The target is a DUF4258 domain-containing protein from Burkholderiales. Its binding site spans several strands, together with the neighbouring loops and a helix.

Target sequence: MPRKPTKNQWETLIRHLSVESGSVFFTRHALARMRERQITRLQVLEVLQRGVIRREPEPDIKTGHTLCRMERAITGRNIGVVLALEDASAGAGIVVTALLIGE

The starting design is a 94-residue minibinder: QNEEDLSLDENKRRALAFAQEEAGKDPNNPVLGELVGRFREAVRVGPKYDIDKVRKYIQANKDKLKPSTVKRLRHAIARVLLVELDKKADEYDQ

The two are predicted to dock like this:
Amino acid sequence: MPRKPTKNQWETLIRHLSVESGSVFFTRHALARMRERQITRLQVLEVLQRGVIRREPEPDIKTGHTLCRMERAITGRNIGVVLALEDASAGAGIVVTALLIGE
Amino acid sequence: QNEEDLSLDENKRRALAFAQEEAGKDPNNPVLGELVGRFREAVRVGPKYDIDKVRKYIQANKDKLKPSTVKRLRHAIARVLLVELDKKADEYDQ
Repeated sequence: MPRKPTKNQWETLIRHLSVESGSVFFTRHALARMRERQITRLQVLEVLQRGVIRREPEPDIKTGHTLCRMERAITGRNIGVVLALEDASAGAGIVVTALLIGE
Repeated sequence: QNEEDLSLDENKRRALAFAQEEAGKDPNNPVLGELVGRFREAVRVGPKYDIDKVRKYIQANKDKLKPSTVKRLRHAIARVLLVELDKKADEYDQ
């Protein structure tokens, strides 16, 4: 009878992955969005390390992964990073996009 | 797309090679033997193979493996999944 992971459990997992070498991967799509929006890899990692989840993580029916959006204001811009995770004990996270929230 | 299929094949072959190496170091561990078989099948079947089956098997048996081995296996699976997620990336922004 598994319980739904809490916001804090997802944030804790994401924070752990973000400081563990080689545990965060970027799709080519995410890298393109980062270039277009002038979001650096270091900024993405800062969002994953120090940001918060503000909307409920959603299951992706097509992959079975959970999509979590971490958010953080950096240099006057509210940056969102969408990370795909297999579950709340995942060993790797895949950044699928990065965006400017409120634009 | 043929370029994406070649990347999938390469990442699956790297995962297979790692699993074979680990099984050689711990030949009495049936989980490693099963993983070798599953990665062989993933390579043999090609793009239609559901790599999520291997991911779930690793998750269900992680306590029977060294933590460092689980980490590397999960990273190997992530590299396969990265290609698949990139194919679907437009769905997240469109």

The binder meets the site mainly through its fourth helix, with further contacts from its third. All structures and changes in binding described here are computational predictions, not experimental observations. Each candidate is made from, and compared with, the working design, meaning the best one so far.

The first candidate combines R79S and L81Y in the fourth helix, where binder Arg79 rests against target Phe25 and binder Leu81 grazes target His65 and Ile94. For this variant, the predicted strength of binding shrinks, and the starting design is kept. The candidate cannot be placed reliably on the target, so its contacts offer no explanation.

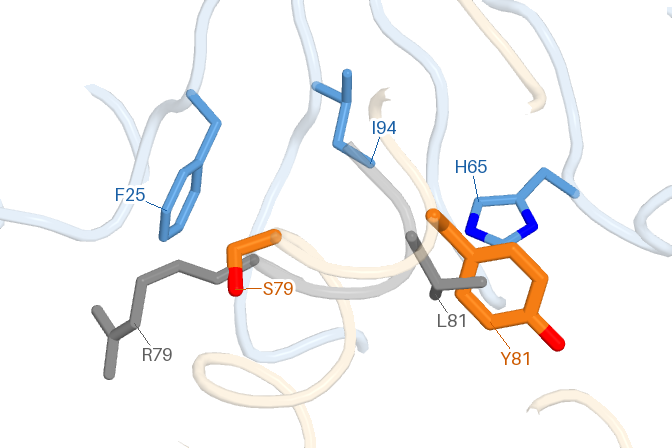
L81Y and R79S near target Phe25, His65 and Ile94, with old side chains in gray, new ones in orange and target residues in blue. Dashes in these pictures mark polar contacts in a single prediction; the description keeps to bonds found in a majority of the models.

D86E and K88E lie further along that helix. Binder Asp86 sits against target Thr27 and Arg28 and hydrogen-bonds to the backbone of Arg28 and His29, while binder Lys88 contacts target Thr63. With both mutations, the complex is expected to be less stable, and neither is retained. The bound arrangement is uncertain, though a longer glutamate might fit the backbone site poorly.

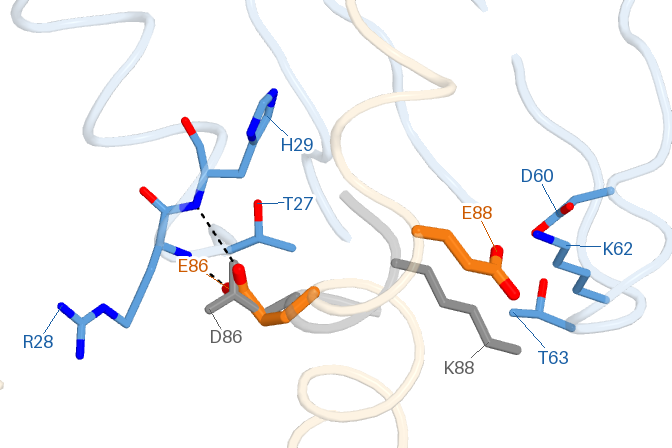
D86E and K88E with target Thr27, Arg28, His29 and Thr63.

L81Q and L82A replace adjacent binder leucines, the first skimming target His65 and Ile94, the second lying against target Phe26 and Thr27. Under these mutations, predicted affinity goes up, and the candidate becomes the working design. Binder Gln81 hydrogen-bonds to target Glu86, binder Ala82 meets target Ile94, and binder Glu4 gains contacts with target Leu31 and Arg41. The new polar bond, an easier fit for the small alanine, or both may contribute.

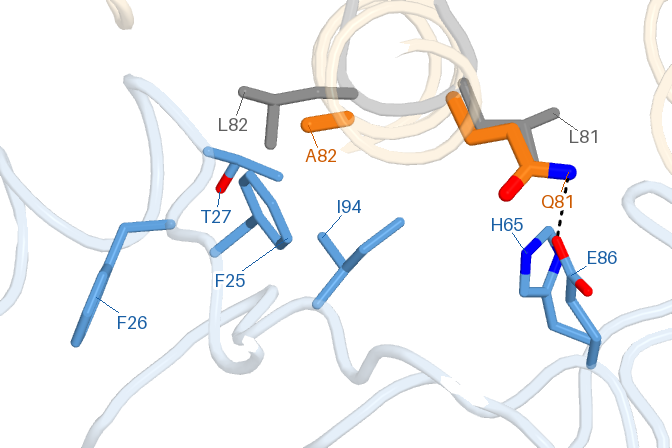
L81Q and L82A with target Phe26, Thr27, His65, Glu86 and Ile94.

H75R and K88T alter the binder's fourth helix at His75, which contacts target Gly22 and Phe25, and Lys88, now only brushing target Lys62 and Thr63. Relative to the working design, they make the modelled interaction weaker and are dropped. Arginine keeps histidine's packing and its hydrogen bond to the target Gly22 backbone, but threonine finds no lasting partner. Loss of the bond between binder Gln81 and target Glu86 may play a part.

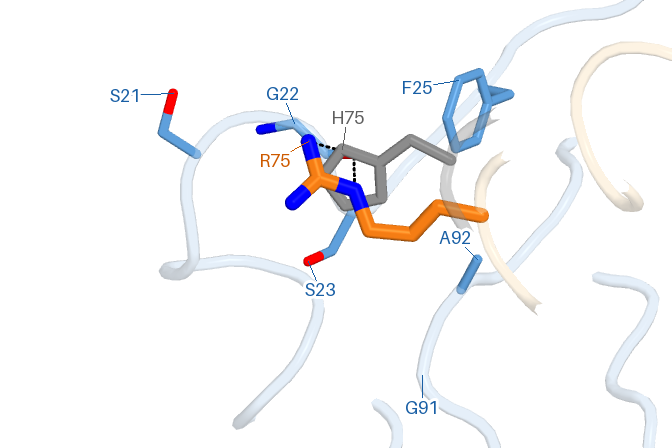
H75R with target Gly22, Ser23 and Phe25.

R74E and D90P fall on the same helix. Binder Arg74 lightly touches the target loop from Ser89 to Gly91, and binder Asp90 has no consistent contact. The computed strength of binding grows, and both mutations are carried forward. The glutamate merely grazes target Gly91 and the proline has no steady partner, so direct contacts do not explain the gain. It may be indirect, as binder Arg55 adds a salt bridge to target Asp87 and binder Lys88 returns to target Thr63.

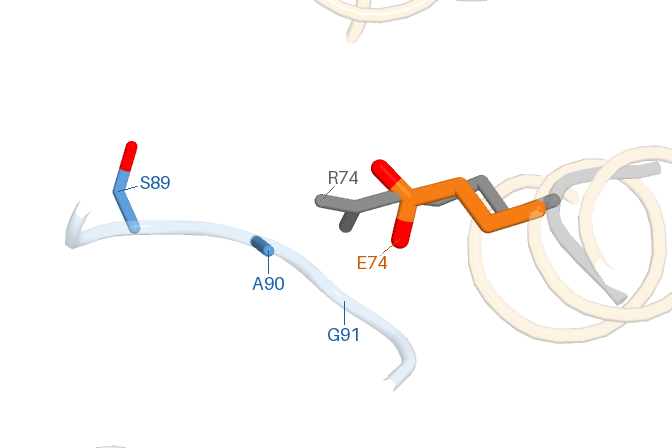
R74E beside target Ser89, Ala90 and Gly91.

H75R and K88T recur in this new background, where binder His75 also hydrogen-bonds to target Ser23 and binder Lys88 leans on target Thr63. The complex is predicted to be about as stable as before, and the working design stands. Arginine trades the Ser23 bond for one to the target Ser21 backbone, while binder Pro90 and Asp93 settle against target His29. The pair's effect appears to depend on the surrounding sequence.

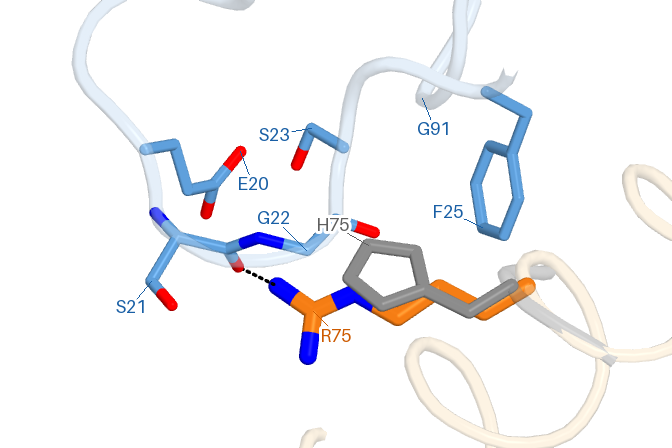
H75R with target Ser21, Gly22, Ser23 and Phe25.

Q81R and Y92M change binder Gln81, bonded to target Glu86, and binder Tyr92, which ends the fourth helix, hydrogen-bonds to target Asp60 and covers target Leu67 and Val96. Predicted affinity holds steady, and neither is adopted. Arginine forms a salt bridge with target Glu86 and hydrogen bonds with target His65 and the Thr63 backbone, whereas methionine makes only glancing contacts. A gain at one position may offset a loss at the other.

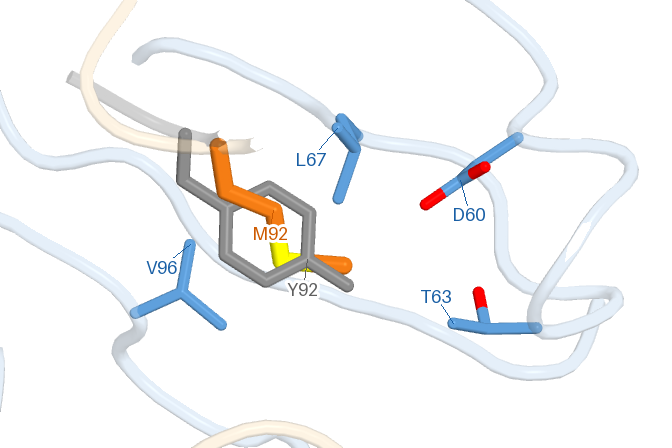
Y92M with target Asp60, Thr63, Leu67 and Val96.

R55H and Q81Y affect two partners of target Glu86: binder Gln81, and Arg55 in the third helix, which forms salt bridges to both target Glu86 and Asp87. The modelled interaction is neither stronger nor weaker, so the working design is unchanged. Both new side chains hydrogen-bond to target Glu86, and the tyrosine ring lies against target His65 and Ile94, perhaps compensating for the lost charge pairing.

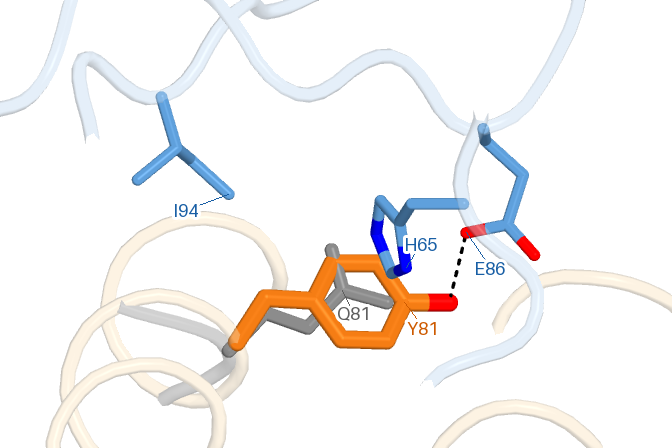
Q81Y with target His65, Glu86 and Ile94.

K71R and R79I replace binder Lys71, a fourth-helix residue salt-bridged to target Glu20, and binder Arg79, which lies on target Phe25. The predicted strength of binding shrinks sharply, and the candidate is discarded. Neither replacement holds a contact, and binder His75 loses its bond to target Ser23. Keeping a positive charge at position 71 is not enough to preserve the salt bridge in this pairing.

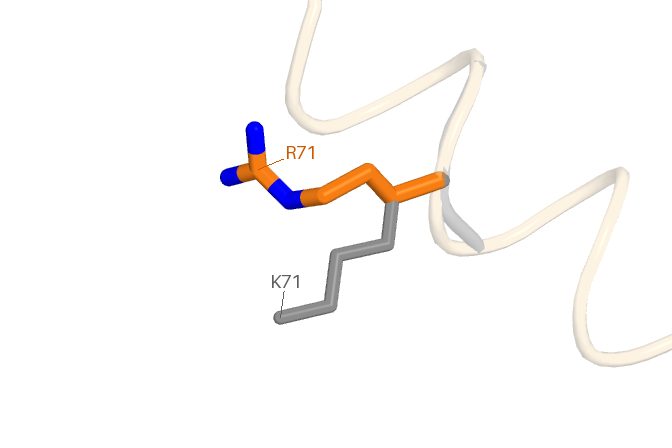
K71R, with the old binder overlaid on the new pose and no target residue near enough to draw.

K71H and R79V change the same binder partners of target Glu20 and Phe25. Assuming the binder acquires them, the complex is expected to be far less stable, and they are not kept. Valine still reaches target Phe25, but the new histidine engages nothing steadily, and the bond from binder His75 to target Ser23 disappears again. Both candidates lose the Glu20 salt bridge, a plausible cause, although neither isolates it.

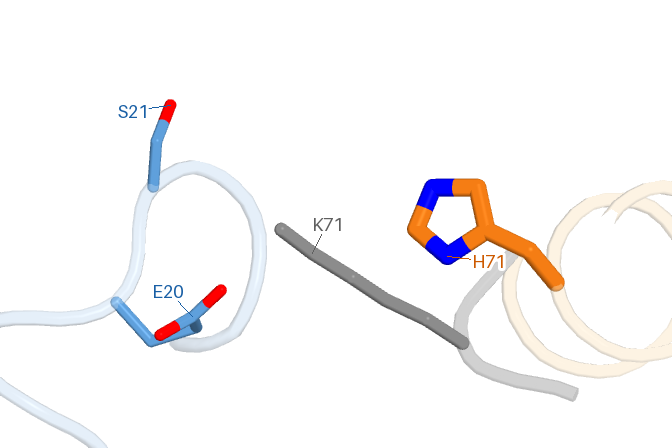
K71H with target Glu20 and Ser21.

E4W and Y92L lie at opposite ends of the binder chain. Its loop residue Glu4 touches target Leu31 and pairs with target Arg41, while its Tyr92 spans target Asp60, Leu67 and Val96. Computed affinity stays level, and the working design remains. Tryptophan lies against target Arg28, and leucine only brushes target Leu67. Either the new packing compensates or the lost contacts contribute little.

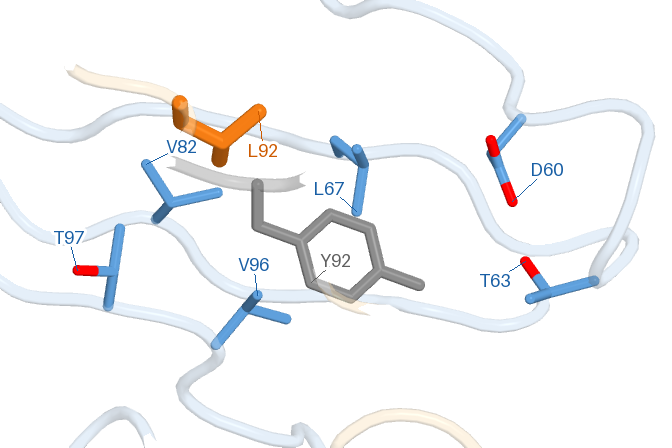
Y92L with target Asp60, Leu67, Val82 and Val96.

L85F and Y92F enlarge binder Leu85, nestled among target Thr63, His65, Ile94 and Val96, and remove the hydroxyl through which binder Tyr92 bonds to target Asp60. They leave the predicted interaction about as strong as before and are not adopted. Binder Phe85 exchanges target Val96 for Ala84, and binder Phe92 still covers target Leu67 and Val96. This largely nonpolar surface seems to accept alternative hydrophobic packing.

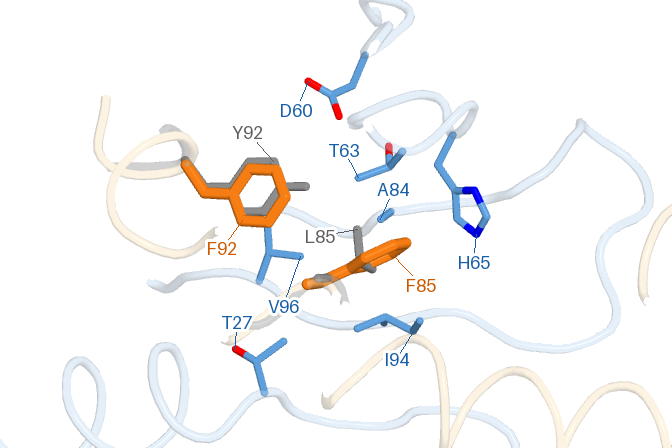
L85F and Y92F with target Asp60, Thr63, His65, Ala84, Ile94 and Val96.

D52S and A89S introduce two serines. Binder Asp52, in the third helix, sits near the likewise negative target Glu86, and binder Ala89 contacts target His29. The predicted strength of binding grows markedly, making this the working design. Binder Ser52 just reaches target Glu86, and binder Ser89 keeps the His29 contact. Binder His75 gains a bond to the target Gly91 backbone, although binder Arg55 loses its Glu86 salt bridge. Relief of charge repulsion is a likely contributor, but the two mutations are not tested separately.

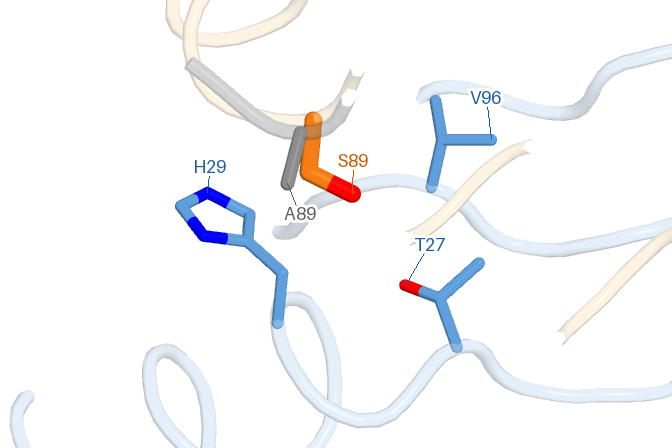
A89S with target Thr27, His29 and Val96.

D86K and D93A remove two binder carboxylates. Asp86 holds the backbone of target Arg28 and His29, while Asp93, in the binder's tail, hydrogen-bonds to target His29 and Thr97 and pairs with target Arg33. The modelled complex is much less stable, so both aspartates stay. Lysine finds no steady partner, and alanine bonds to target Arg33 only through its backbone. This basic stretch of the target probably favors acidic partners.

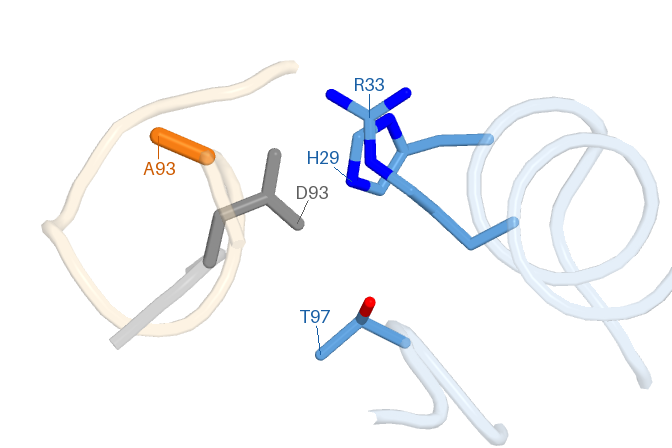
D93A with target His29, Arg33 and Thr97.

S52K and A78Y enlarge binder Ser52, at the edge of target Glu86, and binder Ala78, which faces target Phe25 from the fourth helix. Under this pair, predicted affinity goes down, and it is set aside. Lysine contacts target Glu86 and tyrosine meets target Phe25 and Ala92, but binder Lys71 and His75 lose their respective bonds to target Glu20 and Gly22. The bulky ring may displace this part of the helix.

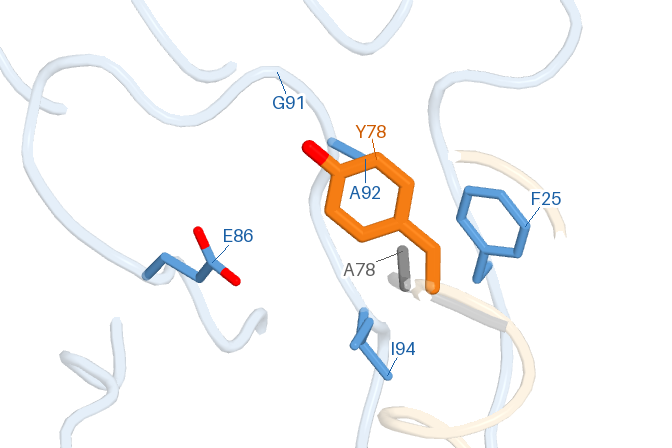
A78Y with target Phe25, Gly91, Ala92 and Ile94.

A82L and Y92R restore leucine at binder Ala82, now lightly touching target Phe26, Thr27 and Ile94, and replace the tyrosine over target Asp60, Leu67 and Val96. They make the computed interaction weaker and are not retained. Leucine again presses on target Phe26 and Thr27, while arginine pairs with target Asp60 and keeps Leu67 but loses Val96. A preference for a small residue at 82 would fit the earlier L82A result, though a charge beside the nonpolar patch could also be costly.

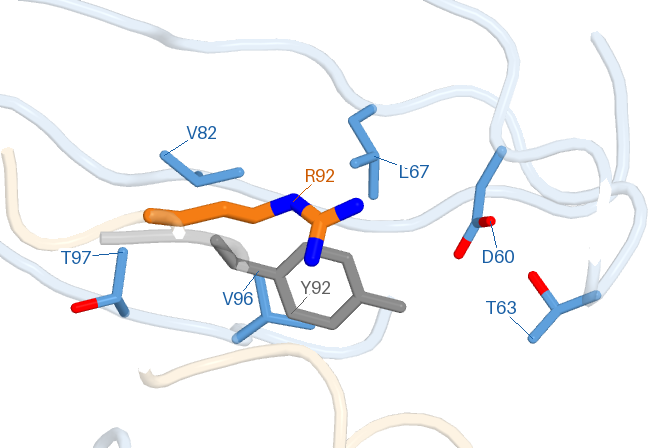
Y92R with target Asp60, Leu67 and Val96.

K48D and Y92L combine a charge reversal at binder Lys48, a loop residue without a steady target contact, with another replacement of that tyrosine. The predicted strength of binding persists, and the working design is kept. Binder Asp48 remains unengaged, and leucine contacts target Leu67 alone, suggesting that the tyrosine's bond to target Asp60 is dispensable.

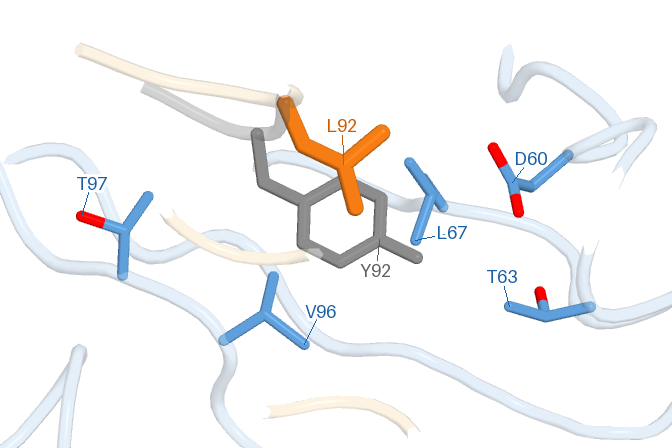
Y92L with target Asp60, Thr63, Leu67 and Val96.

R55K and D86N are conservative changes to binder Arg55, which touches target Glu86 and pairs with target Asp87, and binder Asp86, bonded to the backbone of target Arg28 and His29. The complex is expected to be less stable, and neither is kept. Lysine shifts the salt bridge to target Glu86, and asparagine preserves the aspartate's contacts. The missing negative charge near target Arg28 may matter, but so may the change at 55.

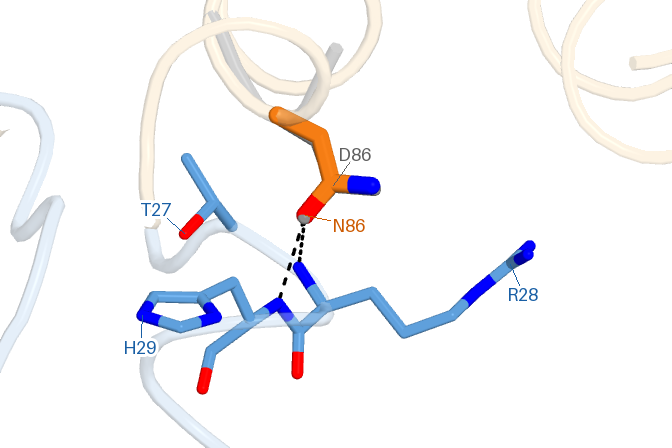
D86N with target Thr27, Arg28 and His29.

The best design overall carries D52S, R74E, L81Q, L82A, A89S and D90P. It is predicted to bind far more strongly than the starting design, and its interface is modelled with confidence.

Final sequence: QNEEDLSLDENKRRALAFAQEEAGKDPNNPVLGELVGRFREAVRVGPKYDISKVRKYIQANKDKLKPSTVKRLEHAIARVQAVELDKKSPEYDQ

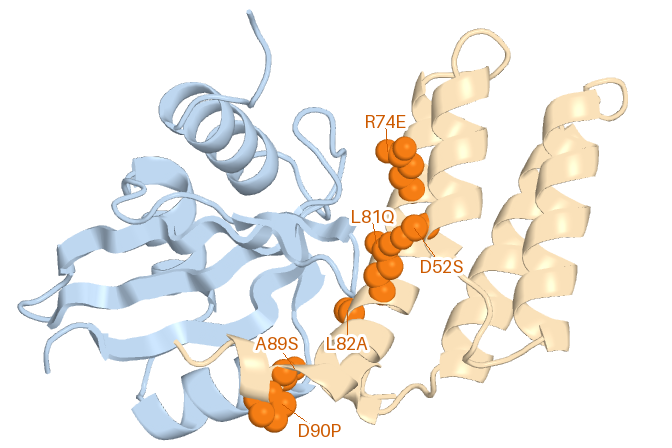
The whole final complex, with the target in pale blue, the binder in pale orange and side chains that differ from the start as orange spheres.

The predictions favor a binder whose main helix is held by polar contacts toward both ends, although paired mutations make each single-position preference an inference. At one end, binder Lys71 pairs with target Glu20, while binder His75, Ala78 and Arg79 gather around target Phe25. At the other, binder Asp86 accepts backbone hydrogen bonds from target Arg28 and His29, and binder Asp93 engages target His29, Arg33 and Thr97.

Along the helix, the favored binder has a hydrogen-bond donor at 81 facing target Glu86, a small residue at 82, and hydrophobic side chains at 85 and 92 over target Ile94, Val96 and Leu67. Position 92 appears tolerant, with methionine, leucine and phenylalanine all occurring in candidates that match the working design. In the third helix, a small neutral residue at 52 and arginine at 55 suit the acidic target Glu86 and Asp87.

The predictions argue against an acid at binder position 52, added bulk at 78 or 82, and possibly arginine at 92. Every candidate that replaces binder Arg79 or Asp86 fares worse, and the largest predicted losses come from replacing Lys71 together with Arg79, or Asp86 together with Asp93.